Side-chain chemistry of a minibinder for a Leptospirillum DUF5004 protein

An exposed sheet of polar side chains poses a chemical problem for a binder: each group it covers gives up contact with water and needs something in return. The site studied here, on a DUF5004 domain-containing protein from Leptospirillum, was such a surface. Its strands mixed histidines, threonines and charges of both signs with a few hydrophobic residues, and a neighboring helix added arginines. The structures and binding outcomes described here were all predicted by computation, and none was measured.

The target sequence was: MIFRNRLKVKKPDFIHLSKTVVCATSLLMMIGFAACSDTVELTPAQKELYSSWKIADKVRLAYRSKDTDSLLGLVSPDLTKEWDLQKKLESLFLGMARTGLHLEMDSGVWDPETGTVIYKAHWTFVGMITQGSPKLFKTGECRIWVRLPQNNGKASIQKIVGDNFFLISLPKKKMVGGGGL

The starting minibinder, 73 residues long, was: SKEAQEAFVKKQFEEAKPILEKAARENPNIGEEDNVAKQVHKFARKRNLSKKSLEGLLALAWDYVQMLAAEQQ

Structure prediction before any mutation:
């Protein structure tokens, strides 16, 4: 009992052993932290998976809410200008009472020359020009070039080839606010 | 032919009905456009349906899901 009390207080040996264990644990944690810190940037495979899920989810939510700004935020400024995207999205959402888009992005292929991942993607769109009817049904397939996020940056779509789900057009007779798309 | 395509799509819709009925029971928001699009898209992809067949199925499935959602109120 007295011996245990002294060992408890003197477990400076225990504290000393705790220092040794803490040093070994700290070394292991420093190695682990260095590995985790080295993966503060996700691995390419992890970035690929996260980016595809995040893009698909943001596209779905933006179409559900008719949120032009959220969609503009997913593409590079060059594409926004090239597609006249803000005007086209505003015309679409003005002309439709409700919109919905389901997007699936398949496995990607890393392209080191452009610093992008190329995803195969397929999507289905449902839109209603007035509540309840008439409907616009579309489906498409495309390839999407995505620059993966750096640090706390966001993934950015650099190119789309195929059926472009950002550029869904209204039937001509149903366009409100003029301007053909 | 056009008749064969329509018959095929109708057959696909009859096979999709139990899946749509289950989704409607499990999701009070099944009538939302992206939810209908998701269910039909997944069904069509599993069966490797053409673009035209998927779009035809969407039209039938949309009407059916709205009916199911209205019944649940």
């Amino acid at each position: 009992m007295i011996f245990r009390n002294r060992l408890k207080v003197k477990k400076p040996d225990f504290i000393h052993l705790s220092k040794t264990v803490v040093c070994a644990t700290s070394l292991l944690m420093m190695i682990g932290f260095a590995a985790c810190s080295d993966t503060v940037e996700l691995t390419p495979a992890q970035k690929e998976l996260y980016s595809s899920w995040k893009i698909a989810d943001k596209v779905r939510l933006a179409y559900r809410s008719k949120d032009t700004d959220s969609l503009l935020g997913l593409v590079s400024p060059d594409l926004t200008k090239e597609w006249d995207l803000q005007k086209k999205l505003e015309s679409l959402f003005l002309g439709m009472a409700r919109t919905g888009l389901h997007l699936e992005m398949d496995s990607g292929v890393w392209d080191p020359e452009t610093g992008t991942v190329i995803y195969k993607a397929h999507w289905t769109f449902v839109g209603m020009i007035t509540q309840g009817s008439p409907k616009l049904f579309k489906t498409g397939e495309c390839r999407i070039w995505v620059r993966l996020p750096q640090n706390n940056g966001k993934a950015s779509i650099q190119k789309i080839v195929g059926d472009n789900f950002f550029l869904i057009s209204l039937p001509k007779k149903k366009m409100v606010g003029g301007g053909g798309l | 032919s056009k008749e064969a395509q329509e018959a095929f799509v109708k057959k696909q819709f009859e096979e999709a009905k139990p899946i749509l009925e289950k989704a409607a029971r499990e999701n009070p928001n099944i009538g939302e456009e992206d939810n209908v699009a998701k269910q039909v898209h997944k069904f069509a992809r599993k069966r490797n349906l053409s673009k035209k067949s998927l779009e035809g199925l969407l039209a039938l499935a949309w009407d059916y899901v709205q009916m199911l959602a209205a019944e649940q109120q």

The binder met the site mainly through its second and third helices. A script chose the swaps, and each mutant was made from, and compared with, the best design so far.

The first mutant, E15->K, reversed a charge in the binder's first helix, where the glutamate had no lasting contact with the target. It was a better predicted binder. The lysine made no lasting contact either, and elsewhere a salt bridge between binder D63 and target K135 disappeared, so the contacts did not explain the gain. K15 was carried forward.

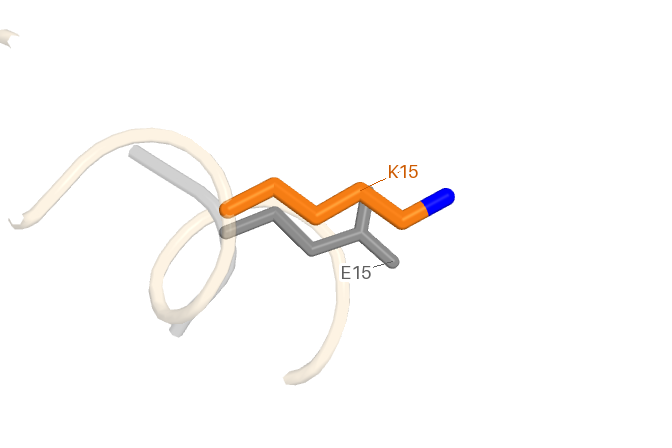
The E15->K swap, with the old side chain gray and the new one orange; target residues, blue in close-ups, are too distant to appear here. In every panel, a dashed line is a polar contact in that particular model; the description keeps to bonds found in a majority of the models.

H41->N altered the second helix, where the histidine lay against target H102, E104, H122, W123 and T124 and formed a hydrogen bond with T124. Predicted affinity decreased sharply. Asparagine made hydrogen bonds to H122 and T124, and binder R45 gained a salt bridge to target E104, but the packing at position 41 shrank to H102 alone. The smaller side chain probably covered too little of the sheet, and H41 stayed.

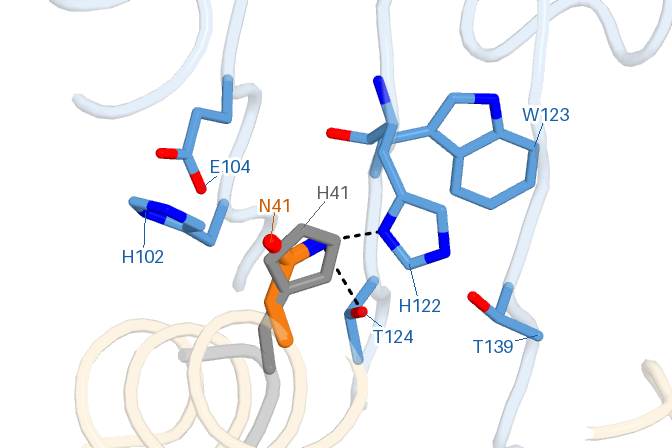
H41->N beside target H102, E104, H122, W123 and T124.

One helical turn along, R45->N replaced an arginine that rested on target H122 and hydrogen-bonded to it. The swap was computed to be strongly unfavorable. Asparagine had no persistent partner, and binder H41 lost its packing against target W123 and T124 while gaining a hydrogen bond to E104. Arginine's reach seemed to matter both for its own contact and for seating its neighbor.

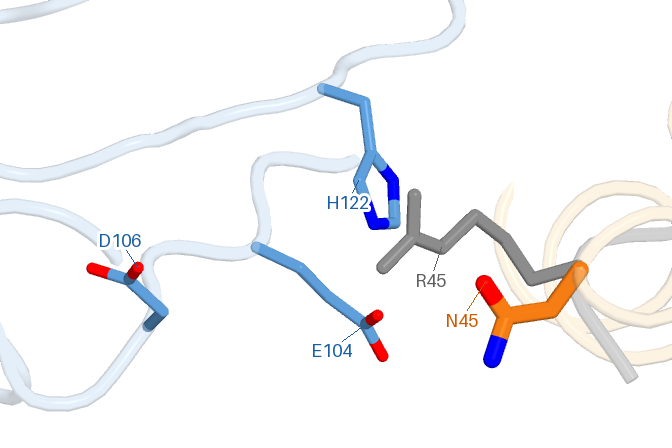
R45->N with target E104, D106 and H122.

H41->K put a flexible, positively charged side chain in place of the ring that sat among target H102, E104, H122, W123 and T124. This mutant was a far poorer predicted binder. It could not be placed reliably on the target, so its contacts were unknown. One possible reason was the cost of stripping water from a charged amine held so close to the sheet.

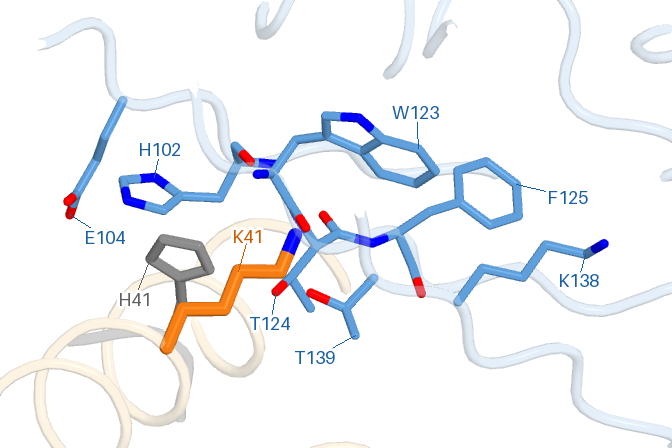
H41->K overlaid on the earlier pose, near target H102, E104, W123 and T124.

A37->S added a hydroxyl to a second-helix alanine whose methyl group touched target T124. The swap was predicted to be very harmful, and no dependable arrangement of the complex emerged. A polar group may have been hard to satisfy in this close contact, and serine is also less favorable than alanine in a helix.

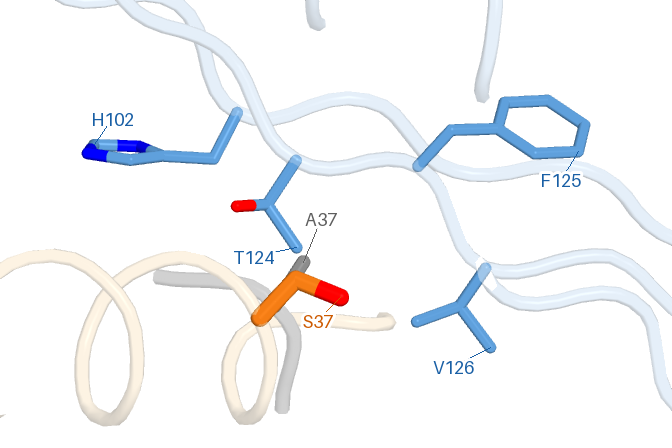
A37->S overlaid on the earlier pose, with target H102, T124, F125 and V126.

In the binder's third helix, L54->E exchanged a leucine lying against target T139 for an acid of similar size. Predicted affinity fell steeply, and the binder's position became uncertain. A plausible reading was that the spot needed a nonpolar surface, and that a partly buried carboxylate lost water without finding a compensating partner.

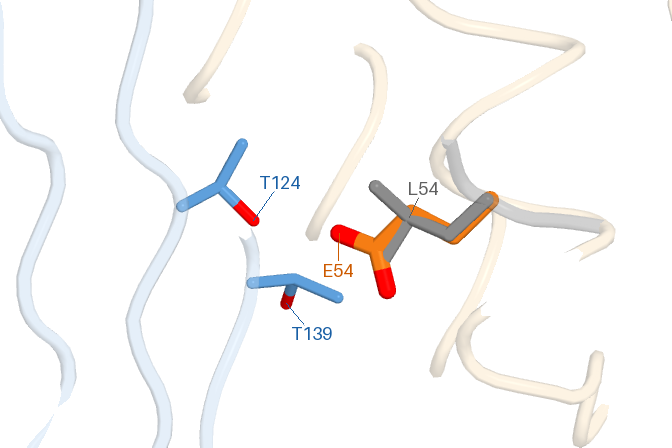
L54->E overlaid on the earlier pose, beside target T124 and T139.

R45->L placed a branched hydrocarbon where arginine had both touched target H122 and hydrogen-bonded to it. The result was a much poorer predicted binder, with no trustworthy model of the complex. Leucine suits helices well, so the loss more likely reflected the missing length and polar tip of arginine.

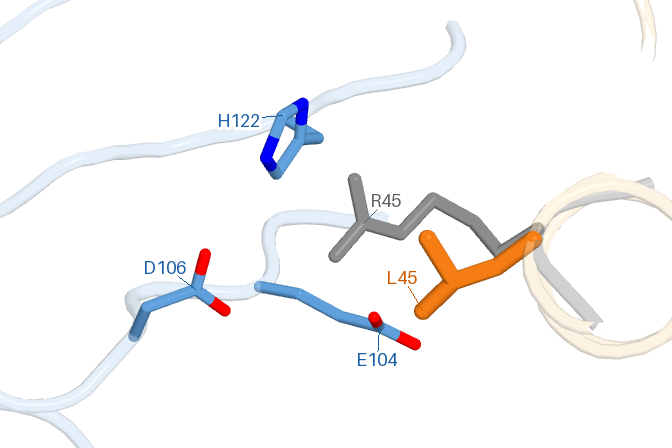
R45->L overlaid on the earlier pose, with target E104, D106 and H122.

N35->V changed a residue near the start of the second helix that only grazed target R64. The swap was computed to be unfavorable. Valine grazed R64 too, while binder E33 lost its contact with target T99. The local contacts offered little explanation, although a side chain branched close to the backbone may have disturbed this end of the helix.

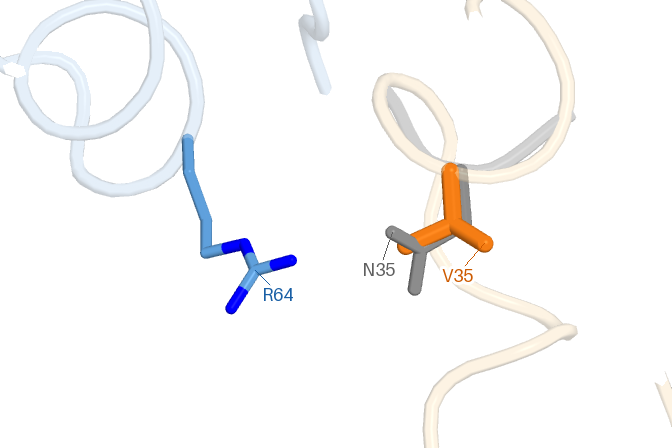
N35->V next to target R64.

L54->G removed altogether the side chain that met target T139. Predicted affinity decreased greatly, and the mutant had no well-defined placement. Glycine probably left a gap and loosened the third helix. Together with the glutamate mutant, this suggested a need for hydrophobic bulk at position 54.

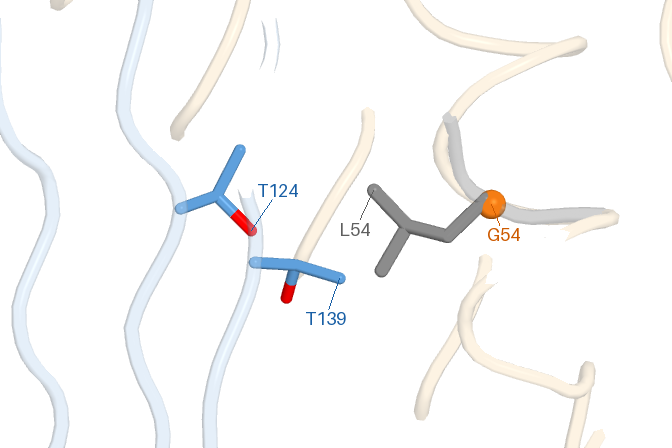
L54->G overlaid on the earlier pose, near target T124 and T139.

R45->K kept the positive charge of the arginine that engaged target H122 but changed the group carrying it. The swap was predicted to be severely harmful. Lysine formed a salt bridge with target E104 in place of the H122 contacts, and binder L58 lost touch with target V126. Charge alone was apparently insufficient: arginine's flat guanidinium group can lie against a ring and donate hydrogen bonds in ways that lysine's amine cannot.

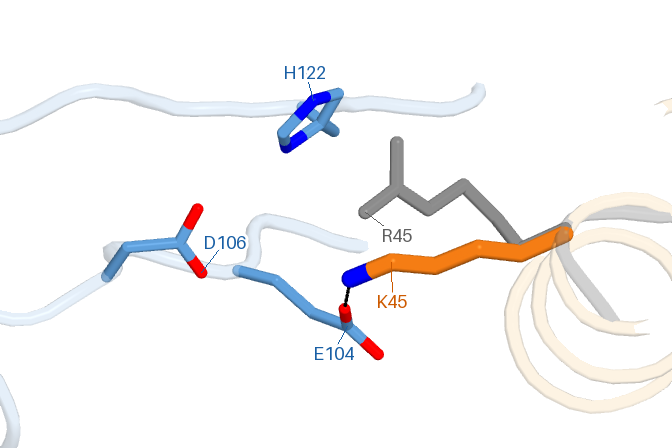
R45->K with target E104, D106 and H122, the earlier binder overlaid on the mutant's pose.

D34->S removed an acid early in the second helix that nestled against target R60 and G100 and formed salt bridges with R60 and R64. It was computed to be highly unfavorable. Serine held no steady contact, and the binder adopted a different pose. The pairing of aspartate with the target's arginines had probably helped to fix the binder's orientation.

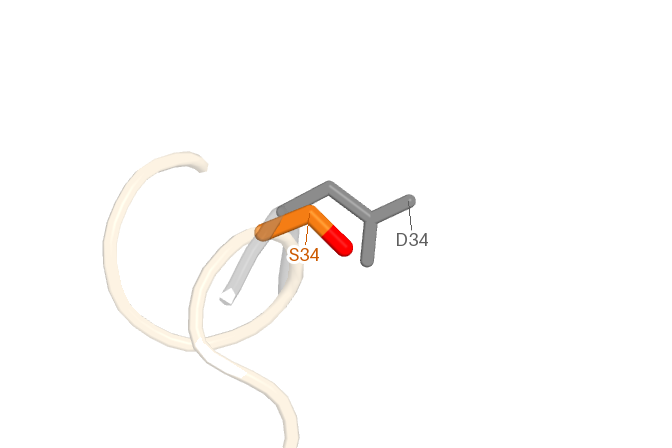
D34->S, with the earlier binder overlaid on the mutant's pose and no target residue near enough to draw.

K38->M replaced a second-helix lysine that leaned on target H102 with an uncharged side chain of similar length. Predicted affinity increased. Methionine kept the H102 contact, although binder L58 lost one with target T124. It likely offered the histidine ring a flexible nonpolar surface without bringing a charge into the interface. This mutant, carrying K15 and M38, became the best design so far.

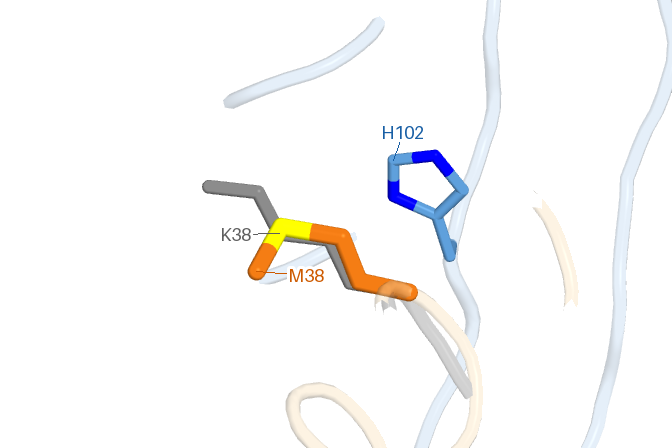
K38->M beside target H102.

K51->N shortened and neutralized a third-helix lysine that lay along target T139 and formed a salt bridge with target D163. The mutant was a far poorer predicted binder, and its position on the target could not be established. Asparagine presumably lacked both the hydrocarbon stem to cover T139 and the charge to pair with the acidic loop residue.

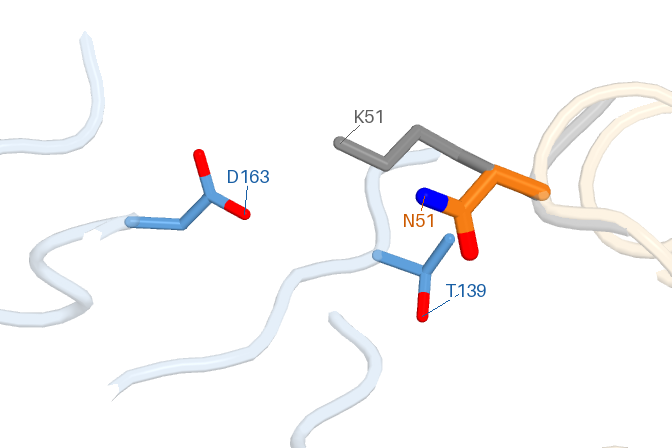
K51->N overlaid on the earlier pose, with target T139 and D163.

H41->Q substituted an amide for the histidine, which still contacted target H102, E104, H122, W123 and T124 and hydrogen-bonded to T124. The swap was predicted to be helpful. Glutamine retained these contacts except the one with E104, and added hydrogen bonds to the backbone of H122, W123 and T124. Target E104 also exchanged its salt bridge with binder K42 for one with R45. Longer than asparagine and, unlike lysine, able to both donate and accept hydrogen bonds, glutamine seemed well matched to the strand's backbone. Q41 joined K15 and M38 in the best design so far.

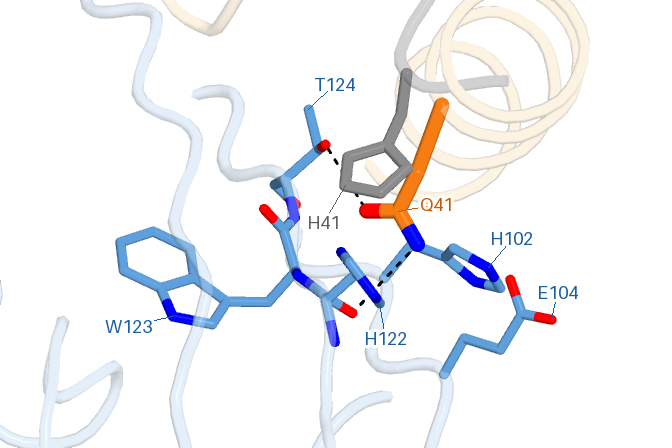
H41->Q among target H102, E104, H122, W123 and T124.

D34->T put a neutral, branched residue in place of the aspartate, which now touched target R60 and G100 and paired with R64. Predicted affinity dropped markedly, and no reliable bound structure was obtained. As with serine, a hydroxyl appeared unable to stand in for a negative charge beside these arginines.

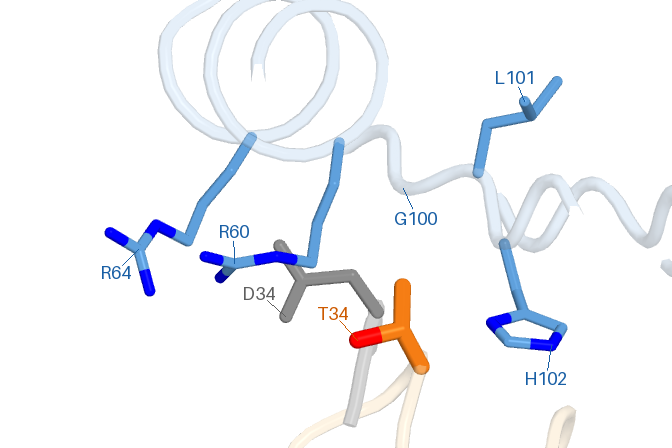
D34->T with target R60, R64, G100, L101 and H102.

E33->V changed the adjacent glutamate, which rested against target R98 and V126 and made a salt bridge with R98. The swap was computed to be very unfavorable. Valine touched a broader patch, comprising R98, T99, G100 and V126, and binder D34 gained a salt bridge to target R60, but the bridge to R98 was gone. The added packing probably could not repay the loss of that charge pair.

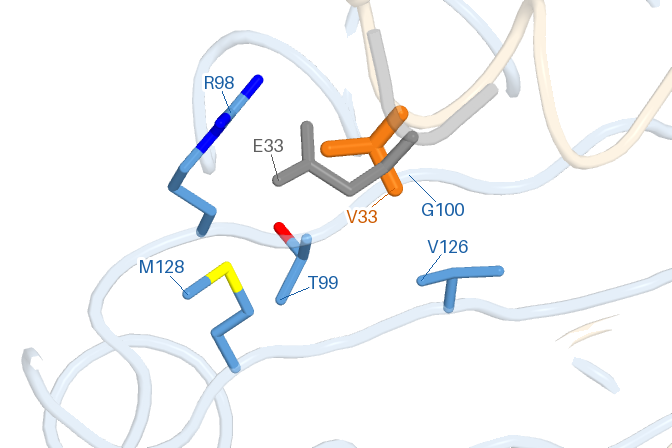
E33->V near target R98, T99, G100, V126 and M128.

R45->N was then made in the design carrying M38 and Q41, where the arginine formed salt bridges with target E104 and D106 as well as touching and hydrogen-bonding to H122. The mutant was a poorer predicted binder, though the drop was smaller than in the earlier background. Asparagine merely brushed E104 and H122, apparently too short to engage them and without the charge to pair with the acids. R45 was retained.

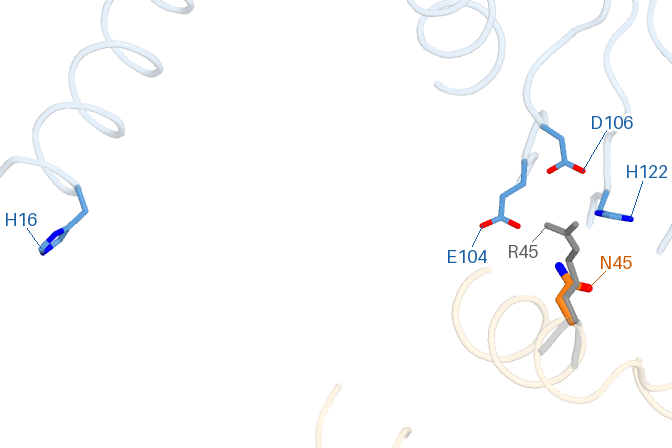
R45->N in the design carrying M38 and Q41, with target H16, E104, D106 and H122.

The best design overall was E15->K/K38->M/H41->Q, a far better predicted binder than the starting design, with a confidently modelled interface. Its sequence was: SKEAQEAFVKKQFEKAKPILEKAARENPNIGEEDNVAMQVQKFARKRNLSKKSLEGLLALAWDYVQMLAAEQQ

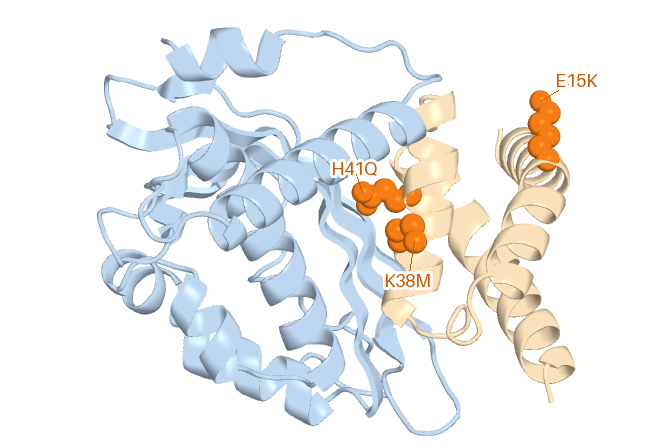
The whole final complex, with the target pale blue, the binder pale orange and the side chains from E15->K/K38->M/H41->Q as orange spheres.

Taken together, the predictions favored a second helix closely fitted to the target's strands. At binder position 41 they preferred glutamine, whose neutral amide reached the backbone of target H122, W123 and T124, to histidine, and strongly disfavored asparagine and lysine. Beside it they favored nonpolar contacts, a small alanine at 37 against target T124 and methionine at 38 against target H102. On the third helix they favored the hydrophobic bulk of L54 against target T139. Lysine at 15 was also preferred, for no reason visible at the interface.

Around this center, the predictions favored matched charges: binder E33 with target R98, D34 with target R64 and nearby R60, K51 with target D163, and R45 with target E104 and D106, where arginine also held H122. Binder L58, A59 and W62 covered the hydrophobic patch around target V126 and F137, E55 hydrogen-bonded to the backbone of target T139, and binder E32 and D63 paired with target R98 and K135, respectively, but these positions were never varied and their preferences remained untested. The changes to avoid, by these predictions, were neutralizing the paired charges at 33, 34 and 51, replacing R45 even with lysine, making positions 37 or 54 polar, removing the side chain at 54, and placing valine at 35.